The target is a flavin reductase family protein from Actinomycetes.

Target sequence: MTLSTTTNTGTEGISSERYREVMRHYPSGVAAVASLDPETGAPCGLIVGTLASLSLDPALITFSIDRASATWPKISRSGKFTVSLLAEGQQHVARALSGRREDKFAGLEWSLSPQRTPQIDGATGWIHATINREVDGGDHVLVIADVVGMSASGGGRPMIFHGGRLGGVAEPDPGLSDLLRP

Starting minibinder: QTPYESLVDYLDSGDFFDFALENDGKALRDFLSNFAKKNGAKDTPIQLMYKAAKDIQNDLLKNMLLDFVLQ

The predicted pose of the binder on its target:
Amino acid sequence: MTLSTTTNTGTEGISSERYREVMRHYPSGVAAVASLDPETGAPCGLIVGTLASLSLDPALITFSIDRASATWPKISRSGKFTVSLLAEGQQHVARALSGRREDKFAGLEWSLSPQRTPQIDGATGWIHATINREVDGGDHVLVIADVVGMSASGGGRPMIFHGGRLGGVAEPDPGLSDLLRP
Amino acid sequence: QTPYESLVDYLDSGDFFDFALENDGKALRDFLSNFAKKNGAKDTPIQLMYKAAKDIQNDLLKNMLLDFVLQ
């Protein structure tokens, strides 16, 4: 049996282009992560495509943030946020929160959650959370958060990111709908 | 500011969402090719896009641009 040490492999040889050539085939949801800036009281937020469920007990979620983000430090200082699961047709929200120009919330419809974190109206669901920890992820941090409240809007179709485009899911099979017609 | 910094500012502006509604990856490559020719850059459109992406802060917008240019 060889006793060779395991060495770092794979990642030094993967270009960003090759990484995206593969990853662009993997669809994701789109979520807004928002809080009030503790220094100004103004809403601040950003868009993630990396939101995932992590744990049922305790209830945890994850997402990743570019270390260069100017917005995440404001949310991190607050320690709390709301995740809004964006709906198909909310591209204007993704546009507003993805750029770095102007007051991002001026044209958005939003309200305050019970923990006083901004939630985007019209989303398919909302997750109110507090930061559990931030874990090193190379050029990103992986955020792990404790879920303190959540709800679904009861309707709407999710926004999907796939292949560099924002869209929605395919229509349900119409065959079932035909069976339910009078 | 340099031409490169102006390119990054445009790409990071969110205006790409409107561009993507009516265009495809070839249109983005053509835009980047014209930028490179105008400014004497030797980068291919894809190389230029991946270089610029290092300065784009939001991951969704970054990944939209990186994936769109490959279409």

Every structure and binding outcome here is a prediction from a modelled interface, not a measurement.

## Variant 1

We begin with Asn58→Ser and Asp67→Ala in the binder. This variant's affinity is estimated to be higher than the starting design's, so it becomes the current lead. Ser58 still rests against target Ser98 but loses the hydrogen bond, and Ala67 gives up a salt bridge to target Arg20. Binder Phe17 gains contact with target Gln91, but the contacts don't really explain the improvement.

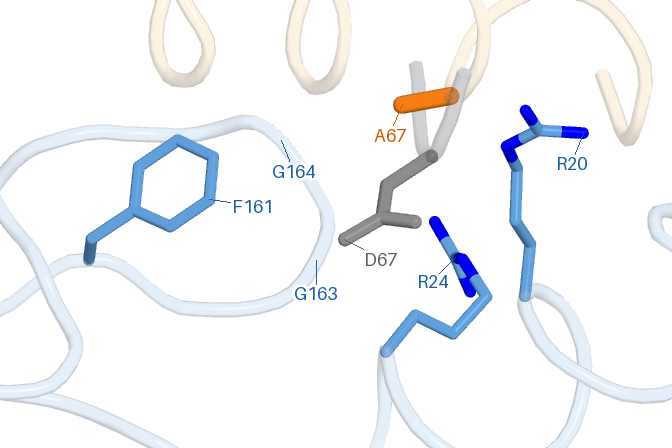
Asp67→Ala near target Arg20 and Arg24, with the old side chain gray, the new one orange and target residues blue. These views use one predicted model apiece and draw its polar contacts as dashes; the text counts only contacts that most of the models share.

## Variant 2

Next we pair Tyr50→Phe with the reversal Ala67→Asp. Their predicted effect is to strengthen binding, and we keep both. Without the hydroxyl, ring 50 settles against target Ser16 and Glu17. Asp67 hydrogen-bonds with target Arg24 and Gly164, which alanine only grazes. Either substitution could be responsible.

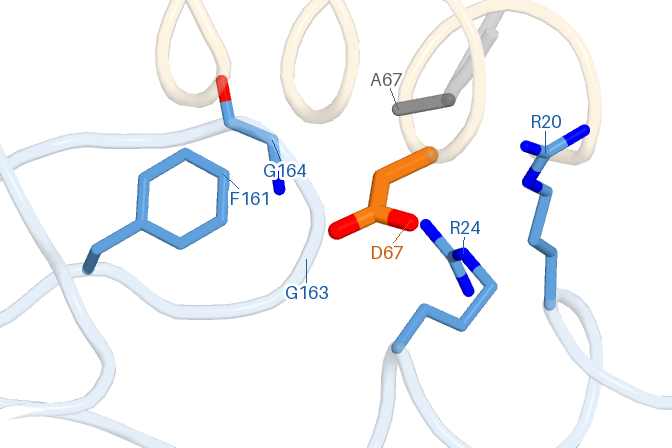
Ala67→Asp beside target Arg24, Gly163 and Gly164.

## Variant 3

Now take Leu21→Gln with Leu61→Asn. It would seem from the model that they leave affinity lower, so the current lead stands. Gln21 adds hydrogen bonds along target residues 164–166, but Asn61 largely loses leucine's packing against target Ser98. That lost nonpolar surface may outweigh the new bonds.

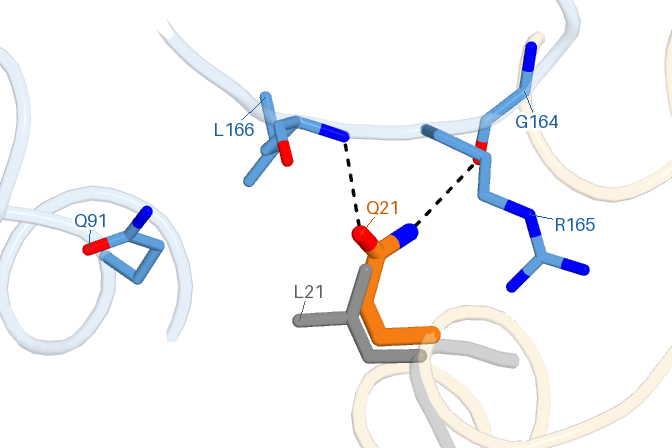
Leu21→Gln alongside target Gly164, Arg165 and Leu166.

## Variant 4

After Asp59→Leu and Asp67→Gln, predicted binding deteriorates sharply, and we keep neither. The binder can't be placed reliably, so we have only the old contacts to go on. Asp59 hydrogen-bonds to target His140 and the backbone of target Asp66, which a leucine side chain cannot do. Glutamine may also fit poorly beside target Gly164.

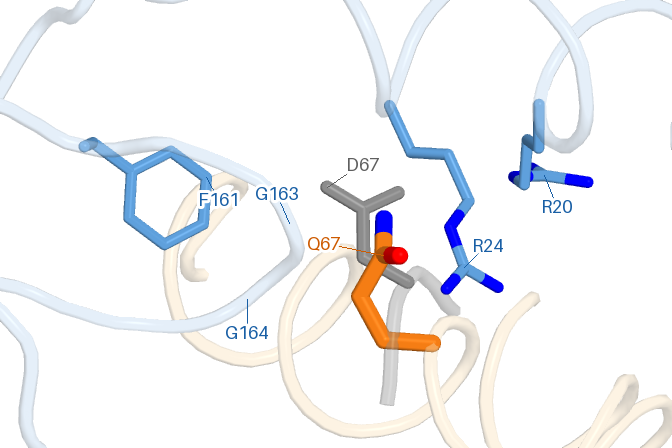
Asp67→Gln near target Arg20, Arg24 and Gly164.

## Variant 5

With Asn23→Val, Met64→Arg and Leu70→Met, affinity is estimated to be far below the current lead's. No dependable pose emerges. One suspect is Arg64, which puts a charge where methionine lies against target Phe161. But Asn23's backbone bond to target Arg165 and Leu70's packing along target Glu17, Arg20 and Glu21 are also at stake.

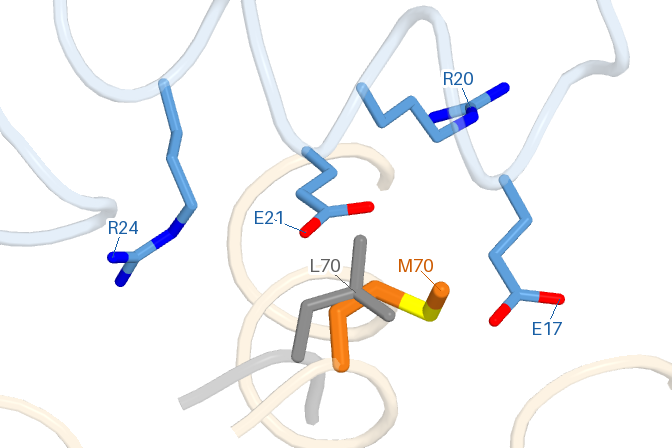
Leu70→Met with target Glu17, Arg20, Glu21 and Arg24.

## Variant 6

What do Val8→Leu, Ala20→Ile and Ile46→Tyr do? They greatly weaken predicted binding, and we set them aside. Leu8 loses a faint touch on target Arg100, Ile20 only skims the target, and Tyr46 adds a hydrogen bond to target Glu17's backbone. Binder Phe50 loses that same glutamate, so the extra bulk may disturb neighbouring packing.

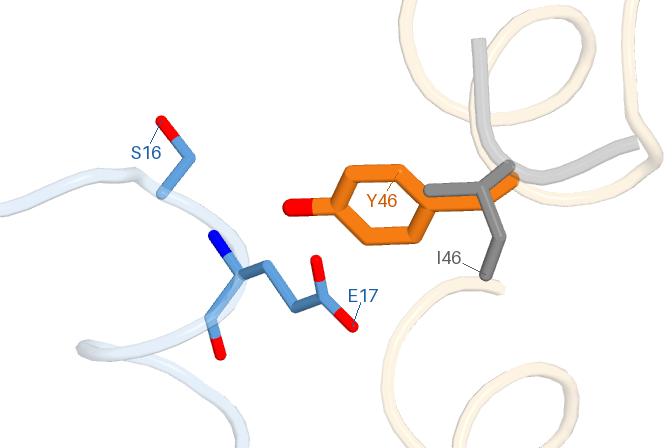
Ile46→Tyr next to target Ser16 and Glu17.

## Variant 7

At the binder's C-terminus, we have Phe68→Ile and Gln71→Glu. These appear to leave modelled affinity higher, and both join the current lead. The old residues only brush target Arg165. Now Ile68 packs against it and target Gly164, while Glu71 forms a salt bridge with it. That plausibly suits arginine, which offers both a hydrocarbon stretch and a positive tip.

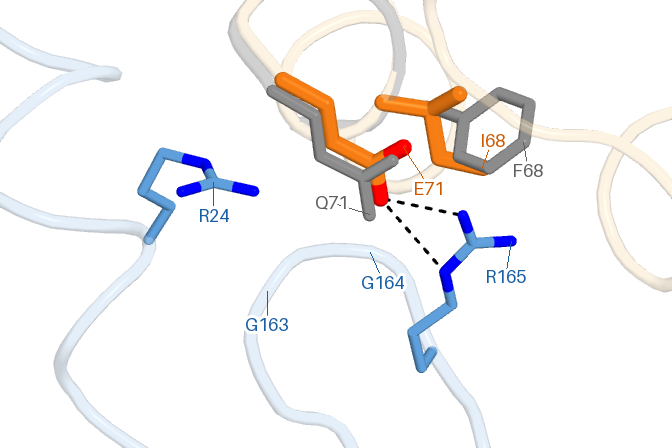
Gln71→Glu and Phe68→Ile near target Gly164 and Arg165.

## Variant 8

Following Gly14→Glu, Phe50→Arg and Gln57→Leu, computed binding falls steeply, so the current lead stays. There is no trustworthy pose to inspect. Arg50 would bring positive charge where phenylalanine meets target Arg20. The other substitutions could upset Gly14's backbone bond to target Arg95 and Gln57's packing against target Ala68 and Arg100.

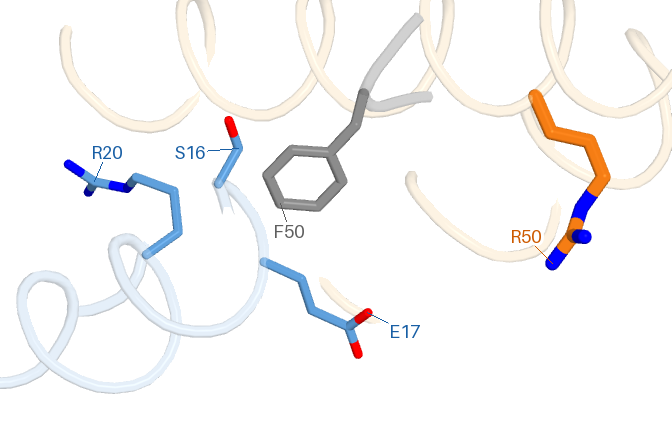
Phe50→Arg, laid onto the earlier design's pose, with target Ser16, Glu17 and Arg20.

## Variant 9

The Val8→Glu, Phe50→Tyr variant's affinity is estimated to be much lower than the current lead's. Phenylalanine covers target Ser16, Glu17 and Arg20, while tyrosine keeps only Glu17. As in variant 2, the plain ring seems to fit better. Still, Glu8, which makes no lasting target contact, could be unsettling the binder's own fold.

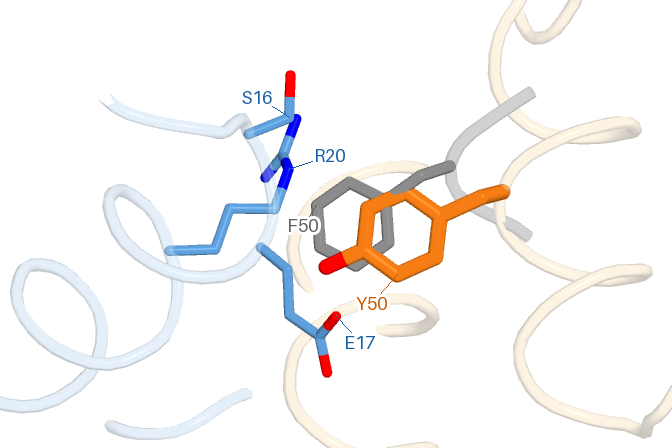
Phe50→Tyr beside target Ser16, Glu17 and Arg20.

## Variant 10

Now for Leu60→Phe and Asp67→Lys. Their expected effect is to weaken binding severely, and neither is kept. Phe60 actually reaches further, adding target Val30 and Leu166. Lys67, however, loses aspartate's hydrogen bonds and its salt bridge to target Arg20, and sits near the positive target Arg165. The charge reversal is the likelier cause.

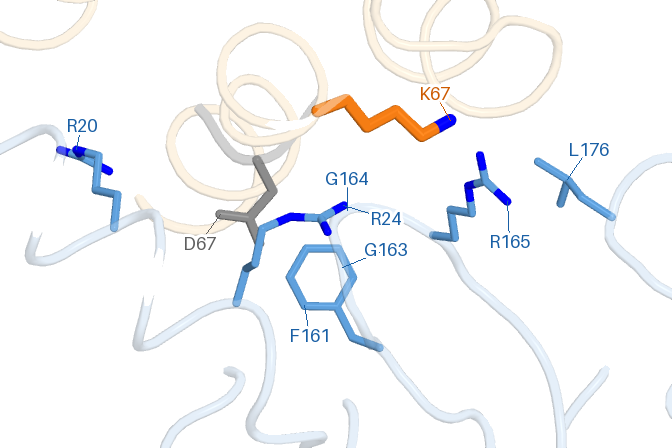
Asp67→Lys among target Arg20, Arg24, Gly164 and Arg165.

## Variant 11

It would seem that Ala20→Val, Thr44→Asp and Glu71→Gln leave predicted affinity lower, so we stay with the current lead. Val20 preserves a backbone bond to target Arg165, and position 44 has no stable target contact either way. Neutral Gln71 loses the salt bridge to that arginine, again suggesting that the charge matters.

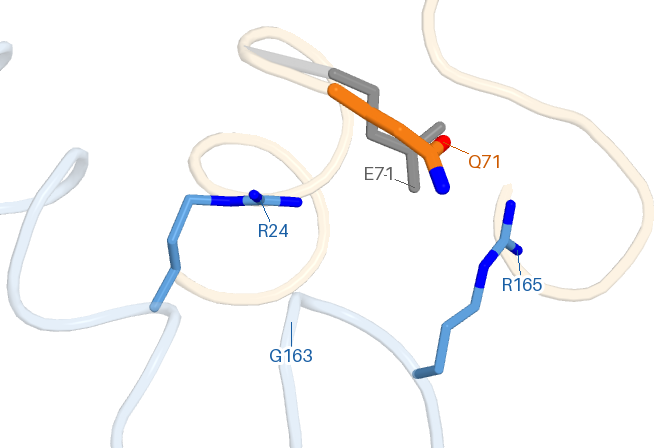
Glu71→Gln near target Arg24, Gly163 and Arg165.

## Variant 12

After Gln57→Tyr and Glu71→Tyr, modelled binding deteriorates greatly, and both are dropped. Tyr57 meets target Ala68 and Arg100, just as glutamine does. Tyr71 trades the salt bridge with target Arg165 for packing against target Glu21 and Arg24, probably a poor exchange.

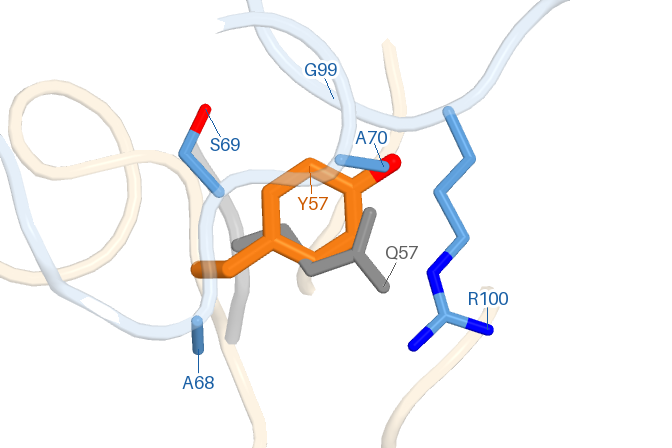
Gln57→Tyr with target Ala68, Gly99 and Arg100.

## Variant 13

Here we combine Ser58→Tyr, Asn63→Asp and Ile68→Glu. Estimated affinity is far lower than the current lead's. Yet Tyr58 hydrogen-bonds to target Lys104, and Asp63 and Glu68 form salt bridges with target Arg20 and Arg165, respectively. Packing is lost at binder positions 17, 46, 57 and 68, so perhaps the new bonds cost too much in overall fit.

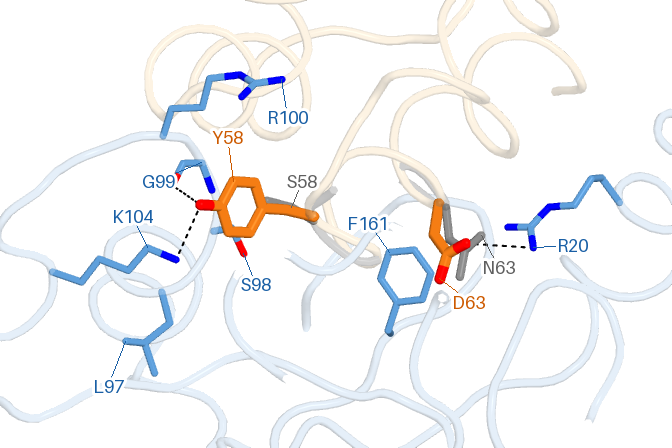
Ser58→Tyr and Asn63→Asp with target Arg20, Ser98, Lys104 and Phe161.

## Variant 14

What Asp9→Thr, Leu21→Gln and Leu66→Phe do to predicted binding is strengthen it, and we carry them forward. Thr9 gives up a salt bridge to target Arg100, while Phe66 takes over leucine's contact with target Arg20. Gln21 hydrogen-bonds to the backbones of target Gly164 and Leu166. It does that in variant 3 too, which points toward Asn61 as the problem there, though neither variant isolates it.

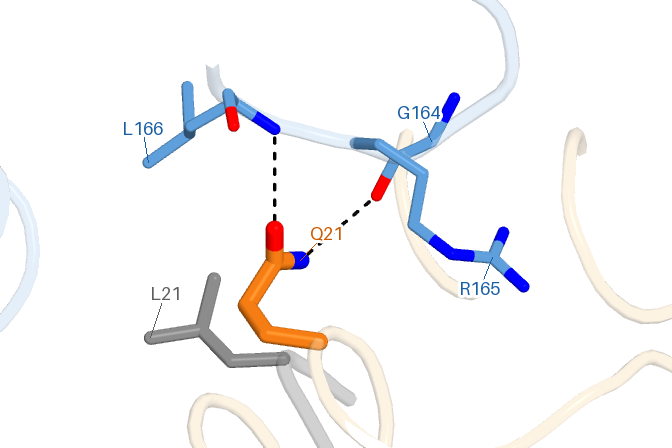
Leu21→Gln beside target Gly164, Arg165 and Leu166.

## Variant 15

Ala20→Asp and Ile56→Lys appear to leave computed affinity far lower, so the current lead holds. The original residues only graze target Arg165 and Ala68, and the variant has no reliable pose, so contacts tell us little. Charges at these nonpolar positions might disrupt the binder itself.

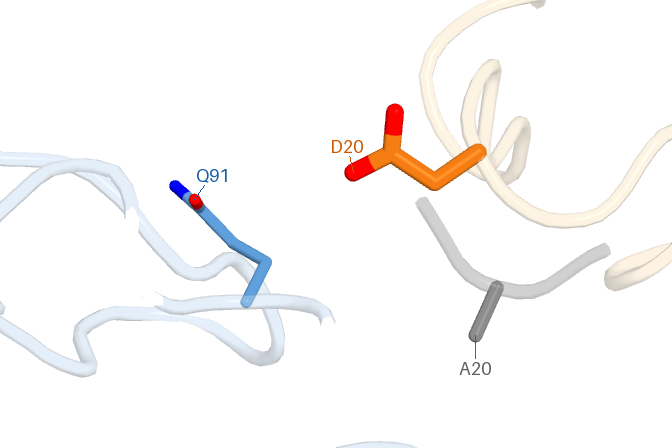
Ala20→Asp, laid onto the earlier design's pose, with target Gln91.

## Variant 16

After Gly14→Pro and Asp55→Gln, predicted binding remains comparable, and the current lead is unchanged. Pro14 swaps a backbone bond to target Arg95 for packing against target Arg95 and Arg101. Gln55 keeps the bond to target Arg100, presumably because it comes from the binder's backbone.

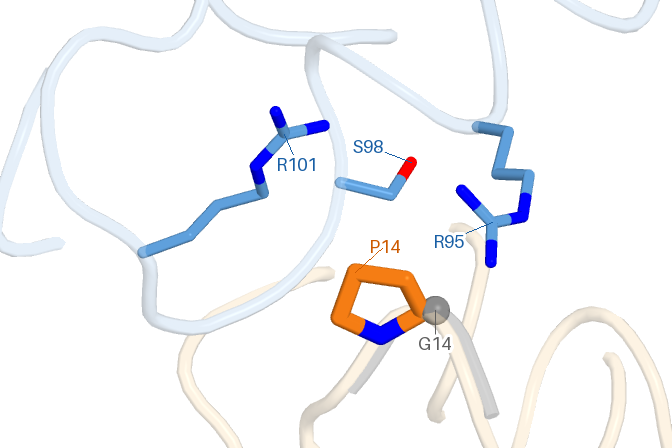
Gly14→Pro near target Arg95, Ser98 and Arg101.

## Variant 17

With Leu60→Met and Leu70→Val, affinity is estimated to be lower than the current lead's. Met60 stays on target Ile47 and Phe161 but exchanges target Ala94 for Val30. The shorter Val70 meets target Arg24 instead of Arg20 and Glu21, and binder Asp67 loses its salt bridge. A looser fit around target Arg20 may be the cost.

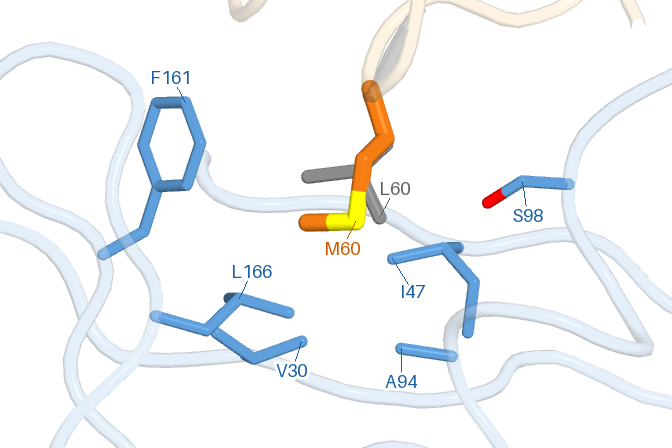
Leu60→Met among target Val30, Ile47, Ala94 and Phe161.

## What the target asks of a binder

The best design overall is variant 14, predicted to bind far better than the start, with a confidently modelled interface.

Its sequence: QTPYESLVTYLDSGDFFDFAQENDGKALRDFLSNFAKKNGAKDTPIQLMFKAAKDIQSDLLKNMLFDIVLE

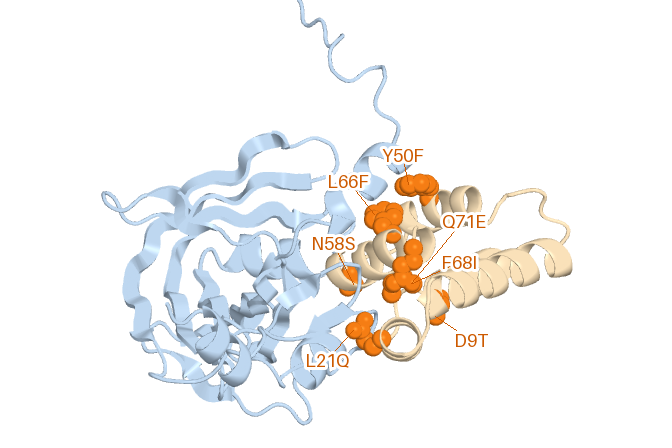
The final complex, with the target pale blue, the binder pale orange and side chains that differ from the start as orange spheres.

The predictions favor a nonpolar centre, with binder Phe17, Leu60 and Met64 covering the patch formed by target Ile47, Ala94, Phe161 and Leu166. Binder Phe50, Phe66 and Leu70 line the target helix around Arg20.

Around that centre, they favor acids facing arginines: binder Asp12, Asp18, Asp67 and Glu71 pair with target Arg100, Arg95, Arg20 and Arg165, respectively, with binder Ile68 packing alongside the last. Binder Gln21 bonds to the target's backbone, Asp59 to target His140, and Lys62 pairs with target Asp66.

They disfavor variants with positive charge at binder positions 50, 64 or 67, charges at 20 and 56, tyrosine at 50, asparagine at 61, or loss of the acid at 59 or 71. Because the substitutions come in groups, these preferences are inferences. Overall, the predictions favor adding polar bonds where the surrounding packing survives.